The target is a bacterial DNA polymerase beta domain-containing protein.

Target sequence: MQEREVQQHLKTITDTIVREFQPEKIILFGSWAWGTPGPDSDVDLFVIKETTQSTRGVARDIDGALWGRRVPLDILVYTPTGVKRRLDRGDFFVRDVIQKGKVLYERS

Starting binder sequence: SEEEEDEIEFAIVQYFKSLLFELAREGKLTEENVKSLKEKALEIAKKHKFGRASIFRIVYNFDQAAKLALRLQEEARQ

This is the structural model for those sequences.
């Protein structure tokens, strides 16, 4: 899939997630943000959402709401407190997402 | 619980980071023992039945720690 097509799909995906889940922030990470994506590379999304529900459950719900999409997706959900806890503990992955990821949406 | 899984995941990561950096401080870290330690980290993760996201985070953190530890060991030798 060409880069321009991925960007168009990202806008639609982002708008759907924002409309249906009202997250605080959506960050693109992985090969499409800081690597060399191939035609079969997943689009990796890091969704920050305040919730008392299981974040794994929210991730499944987001993935389900995007069923029938034309790009392979990988959805990770964190609460703002979860992000802070991981950063405070020196998690390299969450650090890299925050520092090198591309912000697709942020609530004002 | 999700919180308990997070704590176990983090404990695994911290344990292997400590081993990697201890080996590096002693000048004993090699690509072969990095590979062996990574296989052990993955084996422990499988025993705890971690999902795909948790395994990805363990691998990511391990790989970053190993890269840093090898670099620091090489710098100390120079």
């Amino acid at each position: 899939m060409q880069e321009r097509e991925v960007q168009q799909h990202l806008k639609t995906i982002t708008d759907t997630i924002v409309r249906e889940f009202q997250p605080e922030k959506i960050i693109l990470f992985g090969s499409w943000a800081w690597g060399t994506p191939g035609p079969d590379s997943d689009v990796d999304l890091f969704v920050i959402k305040e919730t008392t529900q299981s974040t794994r459950g929210v991730a499944r719900d987001i993935d389900g709401a995007l069923w029938g999409r034309r790009v392979p997706l990988d959805i990770l959900v964190y609460t703002p407190t979860g992000v802070k806890r991981r950063l405070d503990r020196g998690d390299f992955f969450v650090r890299d997402v925050i520092q090198k990821g591309k912000v697709l949406y942020e609530r004002s | 619980s999700e919180e308990e899984e997070d704590e176990i995941e983090f404990a695994i990561v911290q344990y292997f980071k400590s081993l990697l950096f201890e080996l590096a401080r002693e000048g004993k870290l090699t690509e072969e023992n990095v590979k062996s330690l990574k296989e052990k980290a993955l084996e422990i993760a499988k025993k705890h039945k971690f999902g795909r996201a948790s395994i990805f985070r363990i691998v990511y953190n391990f790989d970053q720690a190993a890269k840093l530890a090898l670099r620091l060991q090489e710098e100390a030798r120079q």

All structures and outcomes here are computed predictions, and none has been confirmed by experiment.

What do p.Glu2Val and p.Glu7Leu, in the binder's first helix, do to the starting design?

Result: Predicted binding is weaker. Glu2 hydrogen-bonds to target Ser54 and Thr55, and Glu7 forms salt bridges with target Arg85 and Arg89. Their hydrophobic replacements can do neither and only graze the surface, which probably explains the loss. The start remains the working design.

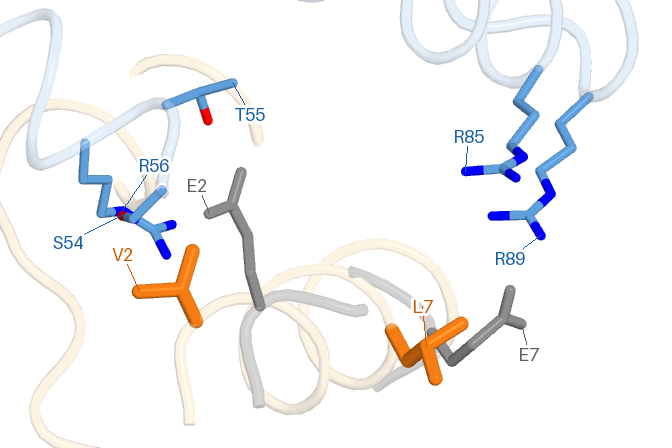
Substitutions p.Glu2Val and p.Glu7Leu by target Ser54, Thr55, Arg85 and Arg89, with old side chains gray, new ones orange and target residues blue. Throughout, dashed lines are the polar contacts of just the one model drawn; the text goes by what most predictions agree on, which may be fewer bonds.

How do p.Glu9Tyr and p.Phe10Tyr fare in the same helix?

Result: The ranking is about level, and neither is kept. Tyr9 gives up a salt bridge to target Arg86 but removes a negative charge near target Asp91. Tyr10 extends the ring's contact from target Arg89 to Arg86 and hydrogen-bonds to Asp91, while binder Arg52 loses its salt bridge to target Asp74. Gains and losses may cancel.

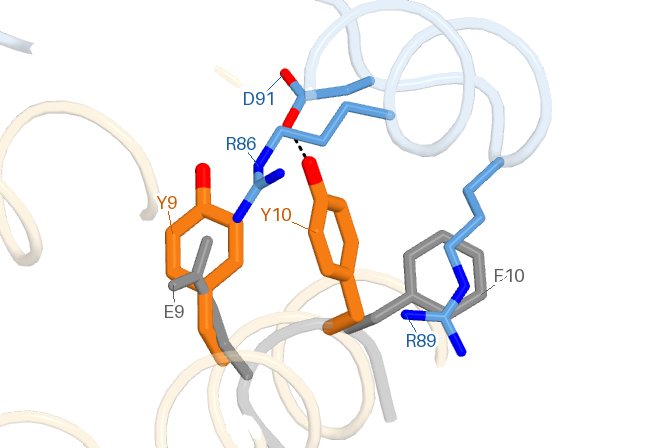
Substitutions p.Glu9Tyr and p.Phe10Tyr beside target Arg86, Arg89 and Asp91.

What happens with p.Arg52Lys and p.Phe56Tyr in the third helix?

Result: The pair is expected to enhance affinity and enters the working design. Lys52 retains the salt bridge to target Asp74 and adds one to Asp42. Tyr56 lies against target Phe29 as well as Phe93, which Phe56 already touched. Each keeps its chemical character while reaching more of the target, so either could be responsible.

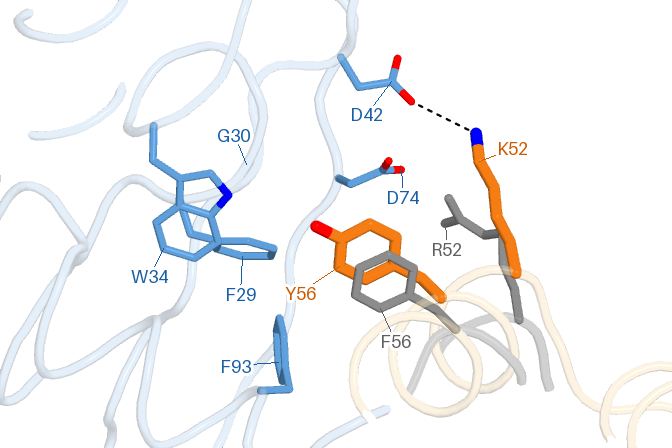
Substitutions p.Arg52Lys and p.Phe56Tyr with target Phe29, Asp42, Asp74 and Phe93.

What about p.Glu9Leu in the first helix with p.Ala65Tyr in the third?

Result: This design ranks far lower and is dropped. Leu9 loses the salt bridge to target Arg86 and finds no lasting partner. Tyr65 touches target Phe92 just as alanine did, while binder Glu7 and Phe10 lose some contacts. Since Glu9 was replaced earlier without a net cost, a bulky ring shifting the fit at position 65 is a plausible cause.

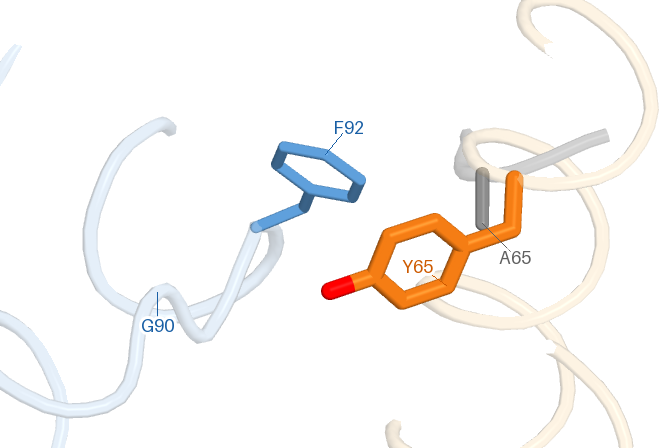
Substitution p.Ala65Tyr near target Gly90 and Phe92.

How does the first helix respond to p.Asp6Asn and p.Phe10Trp?

Result: Predicted binding is essentially unchanged, so the working design stands. Neutral Asn6 trades a salt bridge with target Arg86 for a hydrogen bond to Arg56. Trp10 still covers target Arg89 and Asp91, exchanging Arg86 for Gly90. These look like even trades.

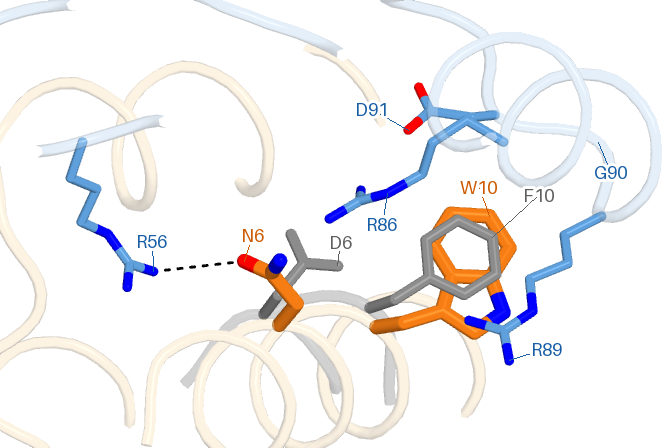
Substitutions p.Asp6Asn and p.Phe10Trp among target Arg56, Arg86, Arg89, Gly90 and Asp91.

What follows from p.Asn61Arg and p.Ala65Met in the third helix?

Result: They are expected to hurt substantially and are discarded. Asn61 hydrogen-bonds to target Asp91 and the backbone of Phe92. Arg61 loses those bonds and brings a positive charge near target Arg86, while Met65 loses alanine's contact with Phe92. Distant binder Glu2 also loses contacts, suggesting that the longer side chains disturb the overall fit.

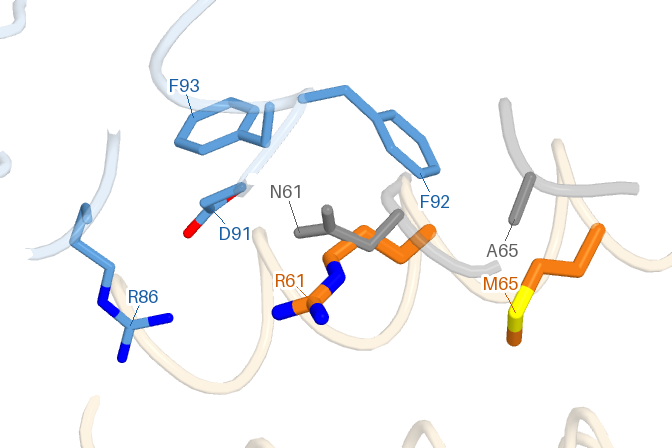
Substitutions p.Asn61Arg and p.Ala65Met by target Arg86, Asp91, Phe92 and Phe93.

Where do p.Glu2Phe and p.Phe10Gly in the first helix, plus p.Tyr60Phe in the third, leave the design?

Result: Predicted binding is much weaker, and none is retained. Phe2 rests against target Ser54 and Arg56 but lacks glutamate's hydrogen bonds. Gly10 removes the ring that covered target Arg86, Arg89 and Asp91, and glycine also tends to destabilize helices. Phe60 loses the hydrogen bond to target Asp96 and the contact with Trp34. Any of these could contribute.

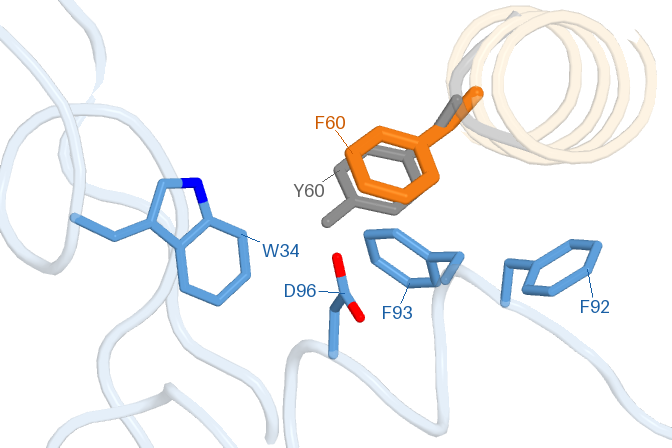
Substitution p.Tyr60Phe amid target Trp34, Phe92, Phe93 and Asp96.

What is the effect of p.Ala53Leu and p.Ala65Val in the third helix?

Result: They are expected to make little difference and are not adopted. Leu53 settles against target Asp74 and Leu76, where alanine only brushed Leu76, and compact Val65 maintains contact with target Phe92. Binder Lys17 loses its own contact with Phe92, however, which may offset the added packing.

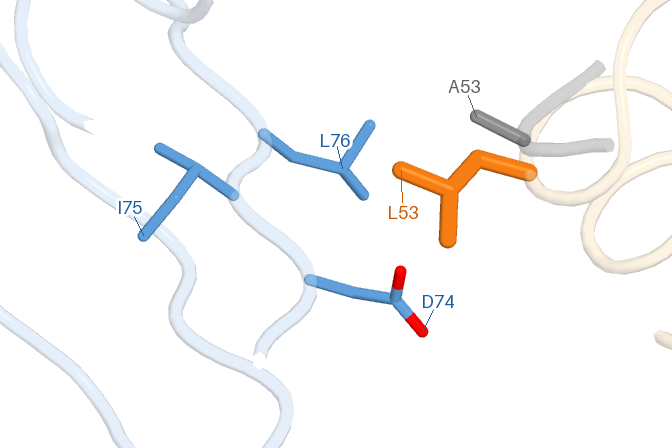
Substitution p.Ala53Leu beside target Asp74, Ile75 and Leu76.

How do p.Asp6Glu and p.Glu7Gln in the first helix perform with p.Ala65Phe in the third?

Result: The combination is expected to reduce affinity sharply and is set aside. Glu6 moves its salt bridging from target Arg86 to Arg85 and Arg89, the partners that neutral Gln7 gives up. Phe65 reaches only target Phe92, as alanine did, and binder Lys17 loses that contact. The lost charge at position 7 and the bulk at 65 are both suspects.

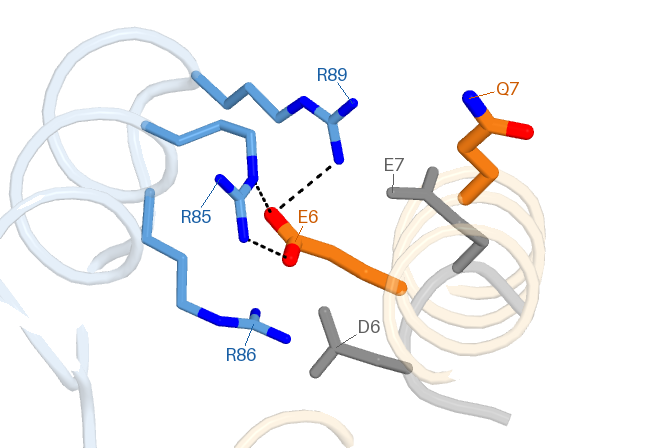
Substitutions p.Asp6Glu and p.Glu7Gln facing target Arg85, Arg86 and Arg89.

What do p.Glu5Arg and p.Phe10Trp do together in the first helix?

Result: The design ranks about the same and is not carried forward. Arg5 gives up glutamate's salt bridge to target Arg56, while Trp10 stays against target Arg89 and Asp91 but leaves Arg86. That a charge reversal is tolerated suggests the bridge at position 5 contributes little.

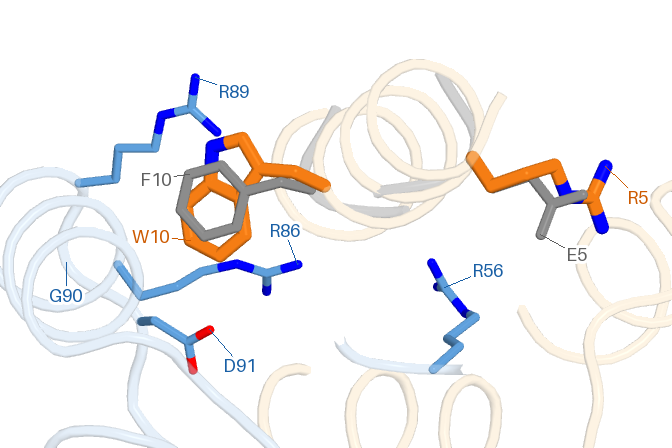
Substitutions p.Glu5Arg and p.Phe10Trp near target Arg56, Arg86, Arg89 and Asp91.

What comes of p.Gln14Phe in the first helix and p.Tyr56His in the third?

Result: Predicted binding is far weaker, so both are dropped. Gln14 only skims target Arg89, and Phe14 has no stable contact. His56 loses tyrosine's contact with target Phe29 and hardly reaches Phe93. The smaller, more polar ring probably suits this aromatic patch poorly, though its effect is not isolated.

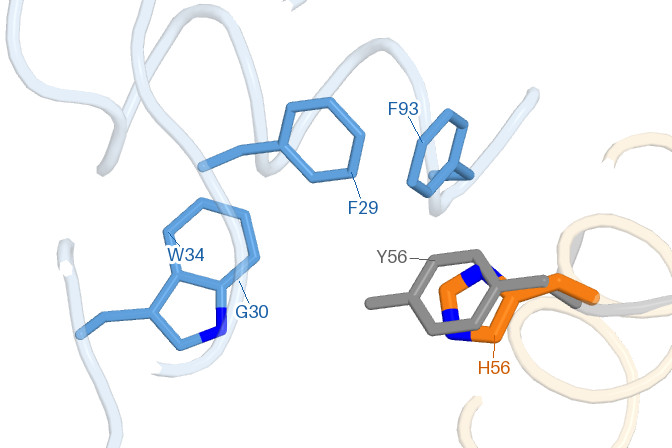
Substitution p.Tyr56His by target Phe29, Trp34 and Phe93.

How do p.Glu5Arg, p.Phe10Trp and p.Gln14Glu combine in the first helix?

Result: Together they are expected to help, and all three join the working design. Arg5 sits near the like charge of target Arg56, and Trp10 spans target Arg86, Arg89, Gly90 and Asp91. Because those two alone made no clear difference, Glu14 appears to tip the balance in their company. Like glutamine, it only skims target Arg89, so direct contacts do not explain the gain, but longer-range attraction to that arginine might.

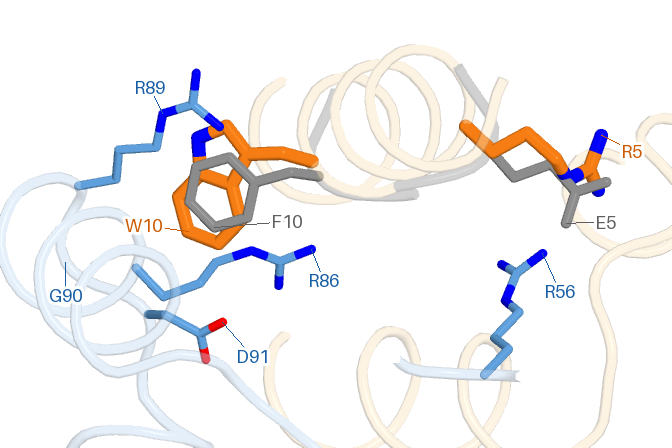
Substitutions p.Glu5Arg and p.Phe10Trp with target Arg56, Arg86, Arg89, Gly90 and Asp91.

What about p.Leu23Ala in the first helix and p.Ile55Thr in the third?

Result: The ranking hardly moves, and the working design stays as it is. Neither position has a lasting target contact before or after, which fits the outcome. Binder Lys17 gains a hydrogen bond to the backbone of target Gly90 without evident benefit.

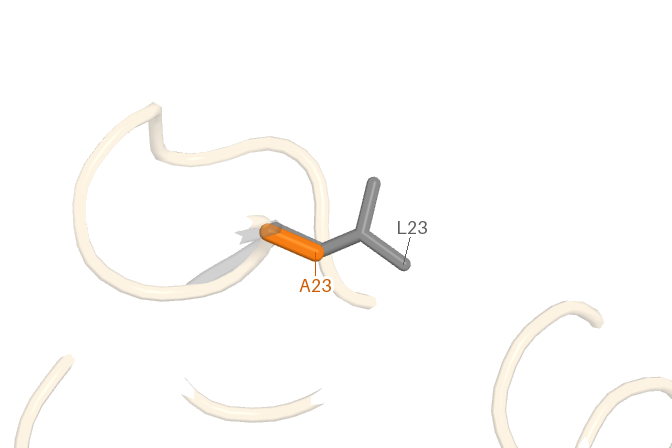
Substitution p.Leu23Ala, with no target residue near enough to draw.

What happens when p.Glu7Trp in the first helix accompanies p.Arg57Asp in the third?

Result: The design ranks much lower and is not kept. Trp7 forfeits the salt bridges to target Arg85 and Arg89. Asp57 turns repulsion from target Arg86 into a salt bridge, but loses the hydrogen bond to target Tyr78 and lies near negative Asp91. The new bridge apparently cannot repay these costs.

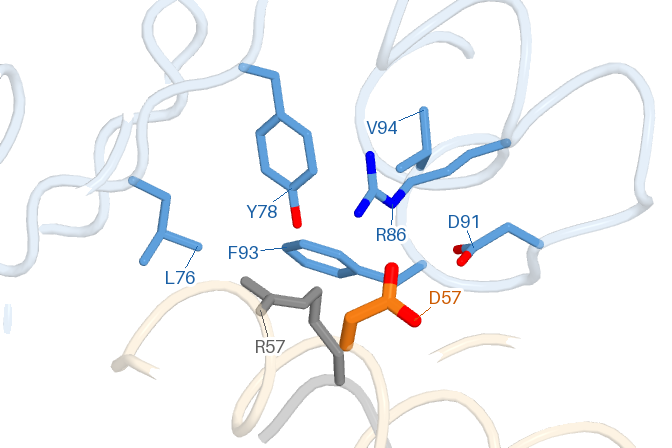
Substitution p.Arg57Asp among target Tyr78, Arg86, Asp91 and Phe93.

How do p.Val13Ile in the first helix and p.Arg57Lys in the third fare?

Result: Predicted binding is stronger, and both pass into the working design. Lys57 preserves the hydrogen bond to target Tyr78 and the contact with Phe93, without arginine's close approach to target Arg86. Ile13 lightly touches Arg86, where valine had no contact, and binder Asp6 and Lys17 gain hydrogen bonds involving backbone atoms. Reduced repulsion is a plausible reason, though Ile13 may contribute.

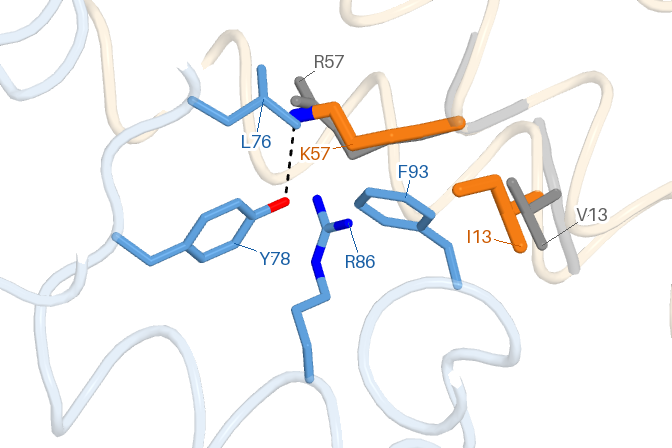
Substitutions p.Val13Ile and p.Arg57Lys near target Tyr78, Arg86 and Phe93.

What do p.Trp10Thr and p.Lys17Tyr in the first helix do alongside p.Lys57Phe in the third?

Result: They are expected to hurt considerably and are rejected. Thr10 hydrogen-bonds to target Arg89 but no longer covers Arg86 or Asp91. Tyr17 still touches target Phe92 but loses the bond to Gly90. Phe57 contacts target Leu76, Tyr78, Arg86 and Phe93, yet cannot hydrogen-bond to Tyr78. Its broader packing seemingly fails to make up for the other losses.

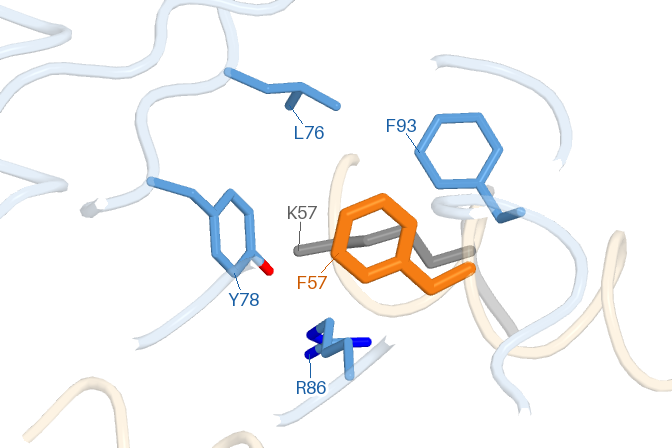
Substitution p.Lys57Phe against target Leu76, Tyr78, Arg86 and Phe93.

The best design overall carries p.Glu5Arg, p.Phe10Trp, p.Val13Ile, p.Gln14Glu, p.Arg52Lys, p.Phe56Tyr and p.Arg57Lys. It ranks far higher than the start, and its interface is predicted with confidence.

Final binder sequence: SEEERDEIEWAIIEYFKSLLFELAREGKLTEENVKSLKEKALEIAKKHKFGKASIYKIVYNFDQAAKLALRLQEEARQ

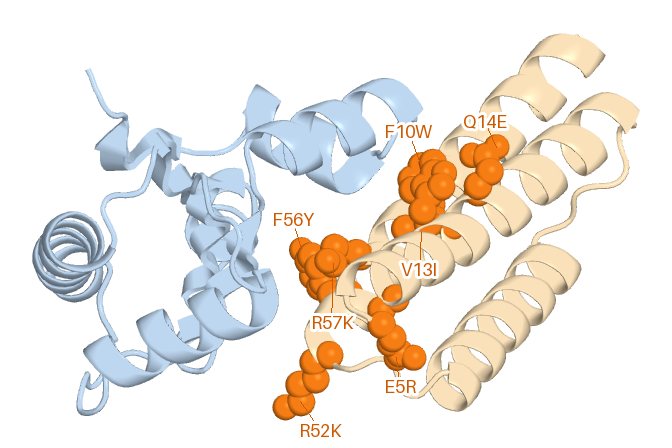
The whole final complex, with the target pale blue, the binder pale orange and side chains that differ from the start as orange spheres.

What does this target want from a binder? Most substitutions came in groups, so the preferences are inferences. On the first helix, the predictions favor acidic and aromatic side chains facing an arginine-rich surface. Glu2 hydrogen-bonds to target Ser54 and Thr55, and Glu7 pairs with target Arg89; every design replacing either ranks lower. Asp6 and Glu9 pair with target Arg86 but seem more replaceable. Position 10 suits a large aromatic ring across target Arg86, Arg89 and Asp91, with glutamate nearby at 14 and Lys17 reaching target Gly90 and Phe92.

On the third helix, the predictions favor tyrosines against the target's aromatic patch: Tyr56 by Phe29 and Phe93, and Tyr60 by Trp34, Phe92 and Phe93, with a hydrogen bond to Asp96. Lys57 supplies a hydrogen bond to target Tyr78, Asn61 bonds to target Asp91 and the Phe92 backbone, and Gln64 and a small residue at 65 rest against Phe92. Lys52 is retained, although its salt bridges do not persist in the final model.

The predictions argue against hydrophobic replacements for binder Glu2 or Glu7, small residues at 10, histidine at 56, aspartate or phenylalanine at 57, arginine at 61, and anything much larger than valine at 65.